Substitutions in a nanobody against a RidA family protein

The nanobody covers a surface of a RidA family protein made up of an N-terminal strand and its adjoining loops, an alanine-rich helix end with the loop that follows, and the C-terminal tail. Nonpolar patches lie here alongside several acidic side chains. All structures and binding outcomes below are computed predictions, not laboratory measurements.

Target sequence: MTDRDRIPFRAEDAPPPAGPYSQAIRSGGFLFLAGQGPFRPDGSKVESSFEDQARQAFKNLQAVAAAAGASLADAVRVGVYLRDMSDFPVLNKVYVEFFSDPMPARTTIQSDLPGFDIEVDAVIVMGD

Starting binder sequence: EVQLLESGGGEVQPGGSLRLSCAASGFTSDYLFESWYRQAPGKQREWVSTISRRGRELYAESVKGRFTISRDNAKNTLYLQMSSLRAEDTAVYYCARNLMSRRGGITAPKNVWGQGTLVTVKP

Computed backbone of the complex, before any changes:
């Protein structure tokens, strides 16, 4: 494996990609994770609360990281996209279930999401 | 023809310990890393721990400090030493080995899975 290789990863425990993209791709000592919404591995959407949707979205990121031999504990960048910014406090409550110090850099913005309340992505530094 | 076989599951009291083993046979391919996963009844399968070929260990937050992953290269066997077990650790535990595979000239890593071993922590 060289610094310029682009190695794709697929997680059985996360929803399949919804389009022509990789769930994760490793290159240059980093793992780049595609955005994850609140969908279960079978493709069904979590319909209950924002909190449940956030938890499922982060579980999906963690499942993809694990499939690539990585952990969210090594995340250096996280993107969070909220349908409604008023969910920011609940986002932060769920967020600490998945991330710990040193915390990754994060951007949180409001965005029109198609029928769900949250999407998340991340970049992870690889230790090997 | 790569096969993984877990063993070492059983019933244990809260606070107890177990060591799970995952014996690999038929392996001739390069692998990237090995992992333990678990699945409780009615829940999604979740990642527990990973060890790289160089020995770097990764743990899910819920098991840090209680579980230790290790490998014996001579026996081609992956281990999970579990201590301070809790009722929430009750699950079927699976080992996985992530292999480099080629299909139509495309290199794509893929997990090979064991059949699982049941761990029950009594209430």
């Amino acid at each position: 494996m060289t610094d310029r290789d682009r190695i794709p990863f697929r997680a059985e425990d996360a929803p399949p990609p919804a389009g022509p993209y990789s769930q994760a791709i490793r290159s240059g000592g980093f793992l780049f994770l595609a955005g994850q919404g609140p969908f279960r591995p079978d493709g069904s959407k979590v319909e209950s609360s924002f909190e449940d949707q956030a938890r499922q979205a982060f579980k999906n990121l963690q499942a993809v990281a694990a499939a690539a031999g990585a952990s969210l504990a090594d995340a250096v960048r996280v993107g969070v996209y909220l349908r409604d910014m008023s969910d920011f406090p609940v986002l932060n409550k769920v967020y600490v279930e998945f991330f710990s110090d040193p915390m990754p850099a994060r951007t949180t913005i409001q965005s029109d999401l198609p029928g769900f309340d949250i999407e998340v992505d991340a970049v992870i530094v690889m230790g090997d | 023809e790569v096969q993984l076989l877990e063993s070492g599951g059983g019933e244990v009291q809260p606070g107890g310990s177990l060591r799970l083993s995952c014996a690999a046979s038929g392996f001739t391919s390069d692998y990237l890393f090995e992992s333990w996963y678990r699945q409780a009844p009615g829940k999604q399968r979740e990642w527990v721990s990973t060890i790289s070929r160089r020995g770097r260990e990764l743990y899910a937050e819920s098991v840090k400090g209680r579980f230790t992953i290790s490998r014996d290269n001579a026996k081609n066997t992956l281990y999970l030493q579990m201590s301070s077990l809790r009722a929430e650790d009750t699950a079927v535990y699976y080992c996985a080995r992530n292999l480099m595979s080629r299909r139509g000239g495309i290199t794509a890593p893929k997990n090979v899975w064991g059949q699982g071993t049941l761990v029950t922590v009594k209430p």

Numbering is sequential along each chain, without an antibody scheme. Every substitution is made in the binder, on the best design so far, called the parent.

Step 1 is p.Phe33Met/p.Arg54Gln/p.Leu58Val. Phe33 in CDR1 rests on target Ala68 and Gly69; in CDR2, Arg54 grazes target Asp128 and Leu58 lies against target Ala70 and Ser71. Incorporating the three is predicted to reduce affinity sharply. The variant cannot be placed reliably on the target, and the blame cannot be divided.

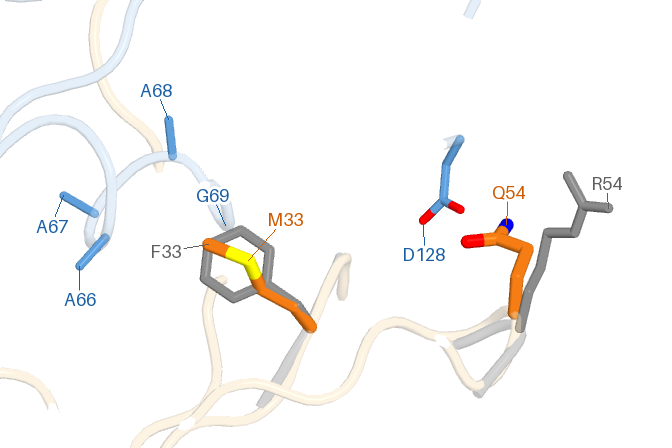
Here p.Phe33Met/p.Arg54Gln is overlaid on the parent's pose near target Ala68, Gly69 and Asp128, with old side chains gray, new ones orange and target residues blue. Here and below, any dashes link polar atoms that lie close in one sampled model; some don't hold up in repeat predictions, and the text doesn't count them.

Step 2 isolates p.Leu58Val, shortening the side chain that meets target Ala70 and Ser71. This binder should bind far less avidly than the parent. No convincing complex emerges. Valine, branched close to the backbone, probably cannot reach that target loop.

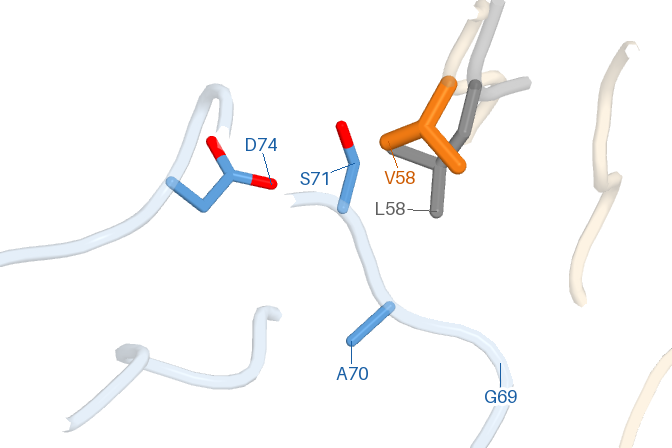
The p.Leu58Val site is shown with target Ala70, Ser71 and Asp74.

Step 3 is p.Leu32Val/p.Thr107Ile/p.Pro109Tyr. Leu32 in CDR1 touches target Phe9; in CDR3, Thr107 has no steady partner and Pro109 covers target Ile7 and Phe9. Introduce these and the prediction is a steep decline in binding. The pose is unresolved, perhaps because two contacts with the target strand change at once.

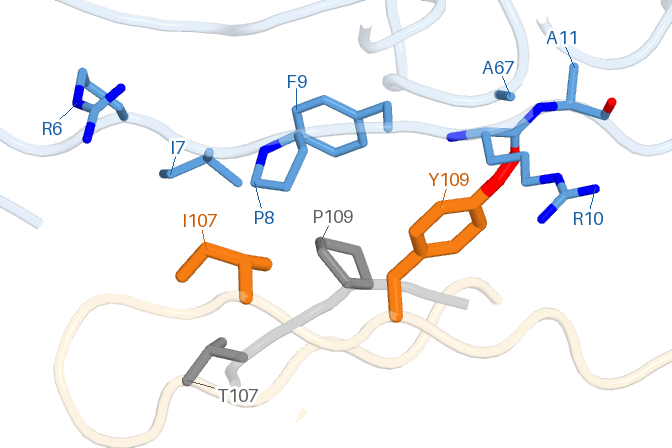
Target Ile7, Pro8 and Phe9 appear with p.Thr107Ile/p.Pro109Tyr.

Step 4, p.Asn98Ala, removes a CDR3 amide that only brushes target Phe9 and Ala67. Predicted affinity is much lower than the parent's, with no dependable pose. Such faint contacts do not explain the loss; asparagine may help shape CDR3.

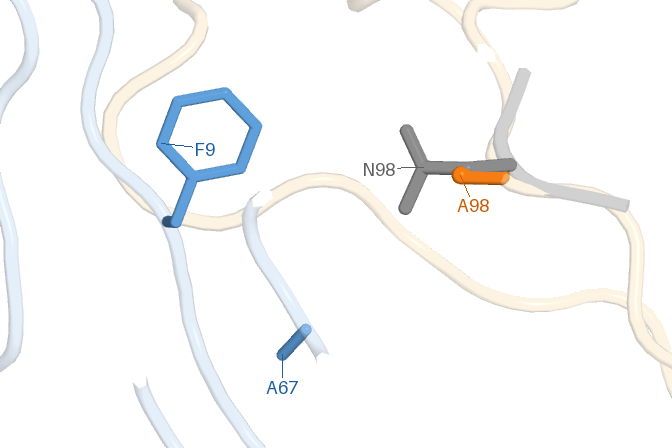
The p.Asn98Ala variant is overlaid on the parent's pose beside target Phe9 and Ala67.

Step 5 is p.Gly105Arg/p.Thr107Tyr/p.Pro109Ser, all in CDR3. Of the old residues, only Pro109 steadily touches the target, at Ile7 and Phe9. As far as predicted binding goes, the set is beneficial, and it becomes the parent. Arg105 skims target Arg4. Tyr107 hydrogen-bonds to target Asp5 and lies against it and Ile7, while Ser109 keeps the Phe9 contact and hydrogen-bonds to the backbone of target Pro8. Elsewhere, binder Arg54 settles against target Asp128 and binder Met100 against target Met1, though binder Gln44 loses its hydrogen bond to target Gln56. Wider coverage of the target's N-terminus probably helps, but no single substitution can be credited.

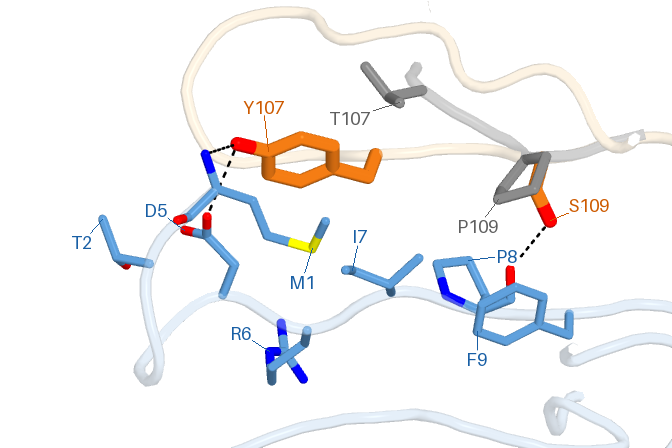
Target Asp5, Ile7, Pro8 and Phe9 are drawn with p.Thr107Tyr/p.Pro109Ser.

Step 6, p.Phe33Val, replaces the ring now lying across target Ala67, Ala68 and Gly69. In the predictions it badly underperforms the parent, and no clear binding position is found. Such small target residues leave a shallow surface, which a broad ring plausibly covers better than valine.

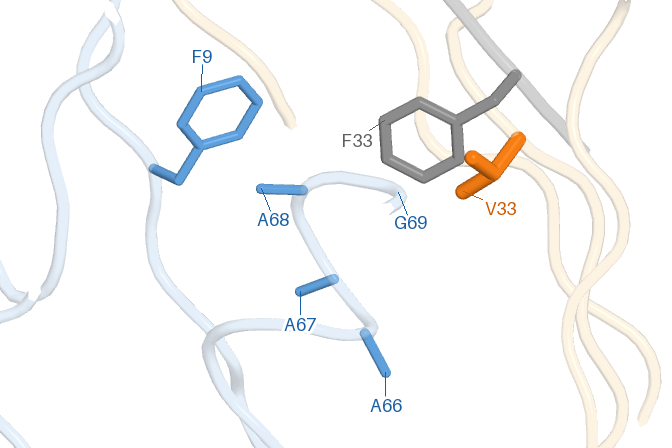
The p.Phe33Val site is shown with target Phe9 and Ala66 through Gly69.

Step 7, p.Asn111Lys, alters a CDR3 residue with no lasting target contact. Incorporating it is expected to boost affinity, and it is carried forward. Lys111 just reaches target Ala67, while binder Tyr107 leaves target Ile7 and binder Ser109 loses its hydrogen bond. These contacts hardly explain the gain, though a positive charge may suit the exposed carbonyls at a helix's C-terminal end.

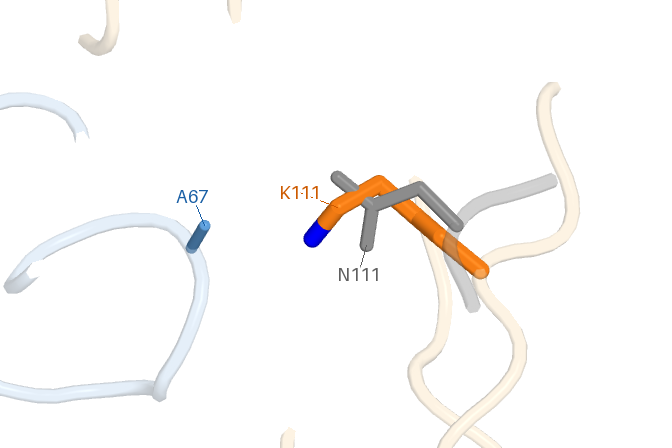
Target Ala67 appears with p.Asn111Lys.

Step 8, p.Asn98Val, puts a branched, nonpolar group where asparagine grazes target Phe9 and Ala67. This binder should bind much less avidly than the parent. Val98 brushes only Phe9. Binder Ser109 regains its hydrogen bond, but binder Arg45 loses its salt bridge to target Asp13, and binder Trp113 its hydrogen bond to target Glu12. These framework losses suggest that the nanobody sits differently.

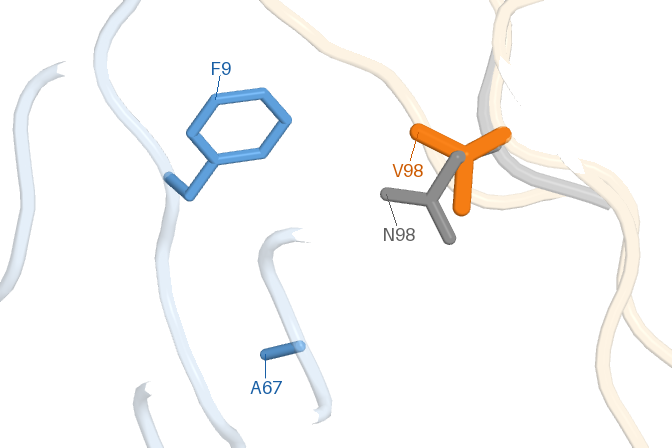
The p.Asn98Val site is shown with target Phe9 and Ala67.

Step 9 is p.Arg56Glu/p.Tyr107Phe/p.Ser109Leu. Arg56 in CDR2 forms a salt bridge with target Asp74, while Tyr107 and Ser109 rest on target Asp5 and Phe9, respectively. Introduce these and modelled binding falls steeply, leaving no credible pose. Repulsion between glutamate and Asp74 is a plausible contributor, although it is not isolated here.

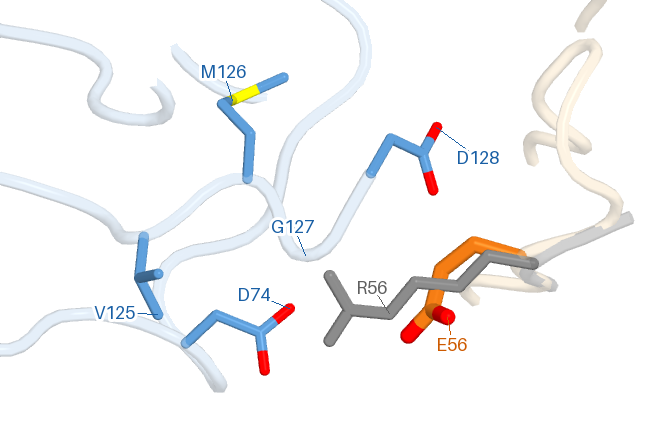
Here p.Arg56Glu is overlaid on the parent's pose near target Asp74 and Val125 through Asp128.

Step 10 is p.Arg54Lys/p.Asn98Thr/p.Ser109Gly. Arg54 lightly touches target Asp128, Asn98 brushes target Phe9 and Ala67, and Ser109 leans on that same Phe9. Computed affinity is far below the parent's. Lys54 presses against Asp128, Thr98 skims Phe9, and binder Gly109 and Lys111 hydrogen-bond to the backbones of target Pro8 and Ala67. However, binder Arg45 loses its salt bridges to target Glu12 and Asp13, which may outweigh the additions.

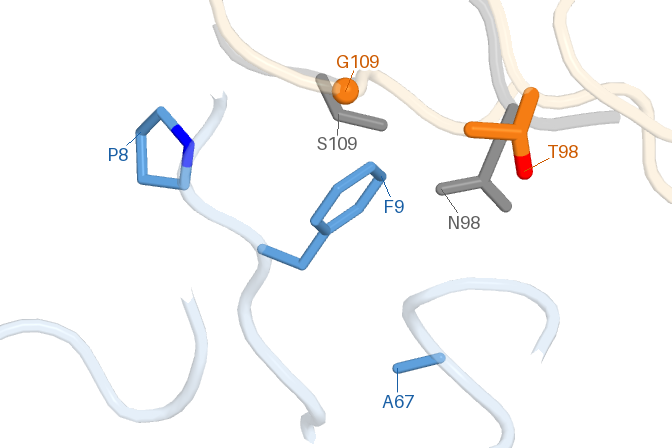
Target Pro8, Phe9 and Ala67 are drawn with p.Asn98Thr/p.Ser109Gly.

Step 11 is p.Phe33Val/p.Arg56Lys/p.Tyr107Trp. Phe33 now covers target Phe9, Ala68 and Gly69, Arg56 pairs with target Asp74, and Tyr107 meets target Asp5. For predicted binding, the set is severely detrimental. No pose is trustworthy, and Val33, already damaging alone, could be sufficient cause.

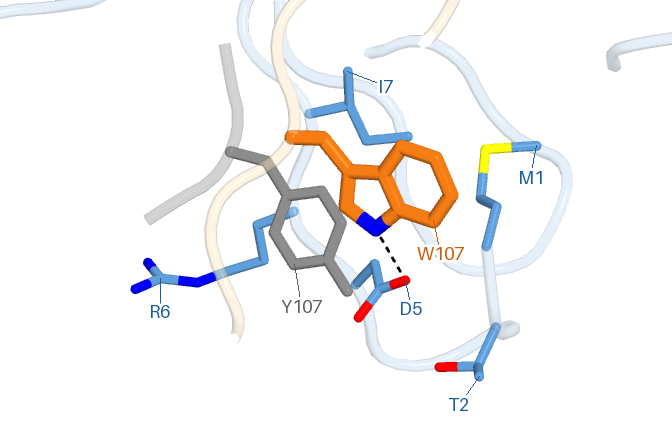
The p.Tyr107Trp site is shown with target Met1, Asp5 and Ile7.

Step 12, p.Arg54Tyr, replaces the arginine that grazes target Asp128. The variant is predicted to trail the parent by a wide margin, and its placement is uncertain. So slight a contact explains little, although longer-range attraction to the acidic tail may matter, or the ring may fit poorly.

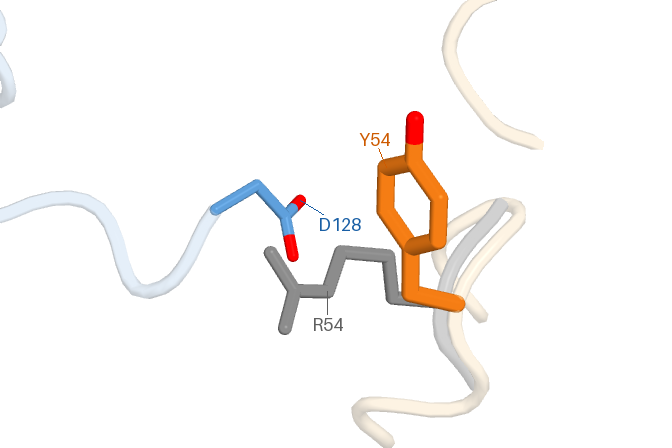
Target Asp128 appears with p.Arg54Tyr.

Step 13 is p.Phe33Gln/p.Thr50Ser/p.Asn98Leu. Phe33 sits on target Phe9, Ala68 and Gly69; Thr50 in CDR2 skims that glycine, and Asn98 brushes target Phe9 and Ala67. Incorporating these is expected to cut affinity greatly. No reliable complex forms, probably because positions 33 and 98 are each sensitive alone.

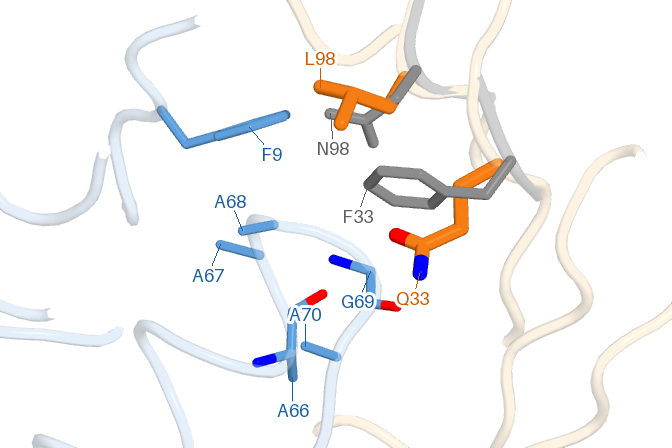
Here p.Phe33Gln/p.Asn98Leu is overlaid on the parent's pose near target Phe9 and Ala66 through Ala70.

Step 14, p.Arg56Thr, changes only the salt-bridge partner of target Asp74. This binder should bind far less avidly than the parent. It has no well-defined pose, presumably because short, neutral threonine supplies neither arginine's reach nor its charge.

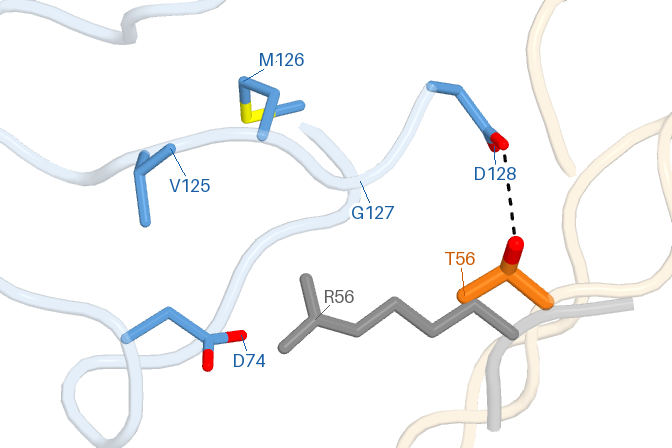
The p.Arg56Thr site is shown with target Asp74 and Val125 through Asp128.

Step 15 is p.Arg54His/p.Met100Arg/p.Ser109Tyr. Arg54 grazes target Asp128, while Met100 and Ser109 in CDR3 lie on target Met1 and Phe9. Introduce these and a large decline in binding is predicted. His54 still grazes Asp128, but Arg100 finds no steady partner, Tyr109 meets target Ile7 instead, and binder Leu32 also leaves Phe9. Uncovering that target ring may contribute.

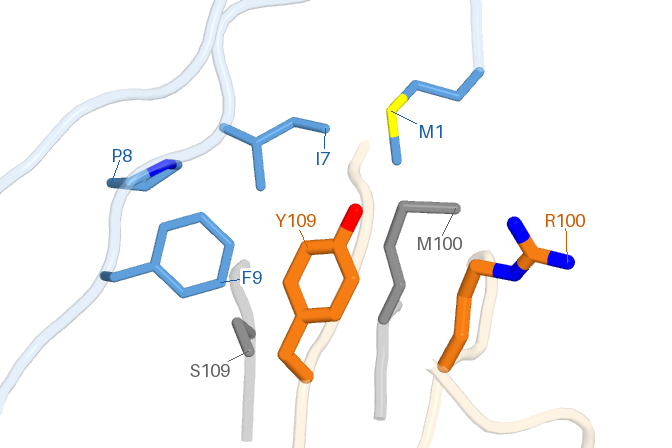
Target Met1, Ile7 and Phe9 are drawn with p.Met100Arg/p.Ser109Tyr.

Step 16, p.Phe33Ala, trims to a methyl group the side chain covering target Phe9, Ala68 and Gly69. Expected affinity is much lower than the parent's. The binder cannot be positioned with confidence, consistent with losing a broad nonpolar contact.

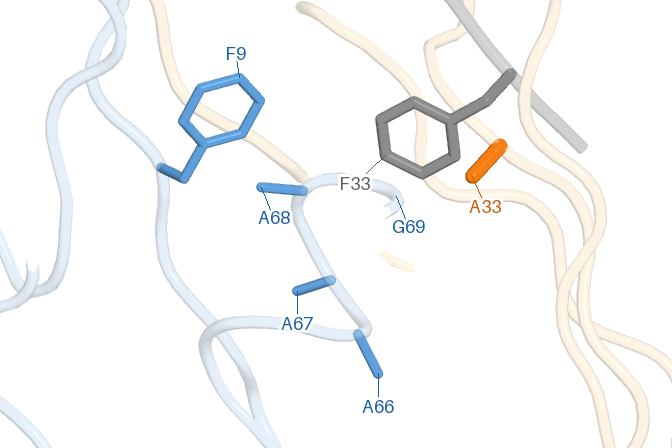
The p.Phe33Ala site is shown with target Phe9, Ala68 and Gly69.

Step 17 is p.Phe33Leu/p.Arg54Tyr/p.Arg56Asn, replacing the ring on target Phe9, Ala68 and Gly69 and the arginines facing target Asp128 and Asp74. The set is predicted to underperform the parent heavily, and it yields no settled pose. Tyr54 is already costly alone, so this says little about leucine or asparagine.

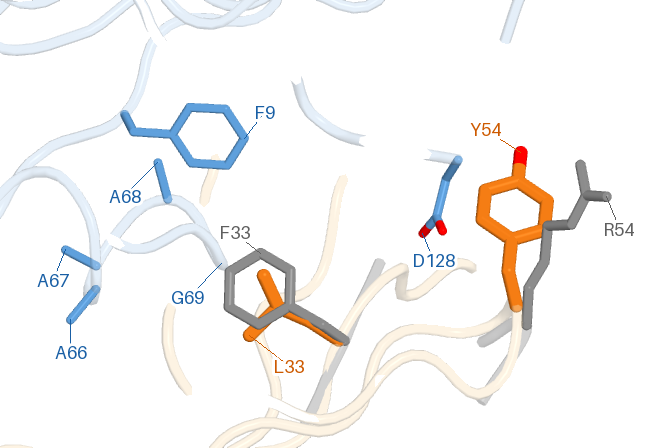
Here p.Phe33Leu/p.Arg54Tyr is overlaid on the parent's pose near target Phe9, Ala68, Gly69 and Asp128.

The best design carries p.Gly105Arg/p.Thr107Tyr/p.Pro109Ser/p.Asn111Lys, from steps 5 and 7. Its predicted binding ranks far above the start's, and its interface is modelled with moderate confidence.

Final binder sequence: EVQLLESGGGEVQPGGSLRLSCAASGFTSDYLFESWYRQAPGKQREWVSTISRRGRELYAESVKGRFTISRDNAKNTLYLQMSSLRAEDTAVYYCARNLMSRRGRIYASKKVWGQGTLVTVKP

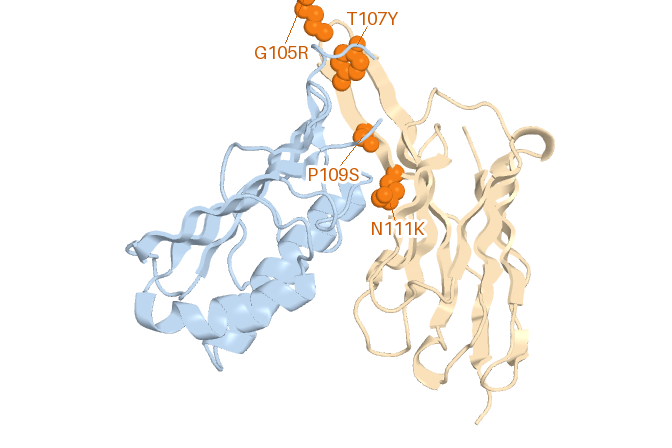
The whole final complex shows the target in pale blue and the binder in pale orange, with side chains that differ from the start as orange spheres.

Against this target, the predictions favor a binder with broad nonpolar cover over the helix end and its loop: an aromatic ring at 33 and leucine's reach at 58. They favor arginine at 56 and 54, facing target Asp74 and Asp128, and asparagine at 98 despite its sparse contacts. The best design also keeps binder Leu32 on target Phe9 and binder Arg45 paired with target Glu12 and Asp13.

In CDR3, the predictions favor Lys111 individually and Arg105, Tyr107 and Ser109 as a group. They argue against shrinking 33 or 58, removing the positive charge at 54 or 56, and making 98 nonpolar. Bulky residues at 109 also look unfavorable, although they appear only alongside other substitutions.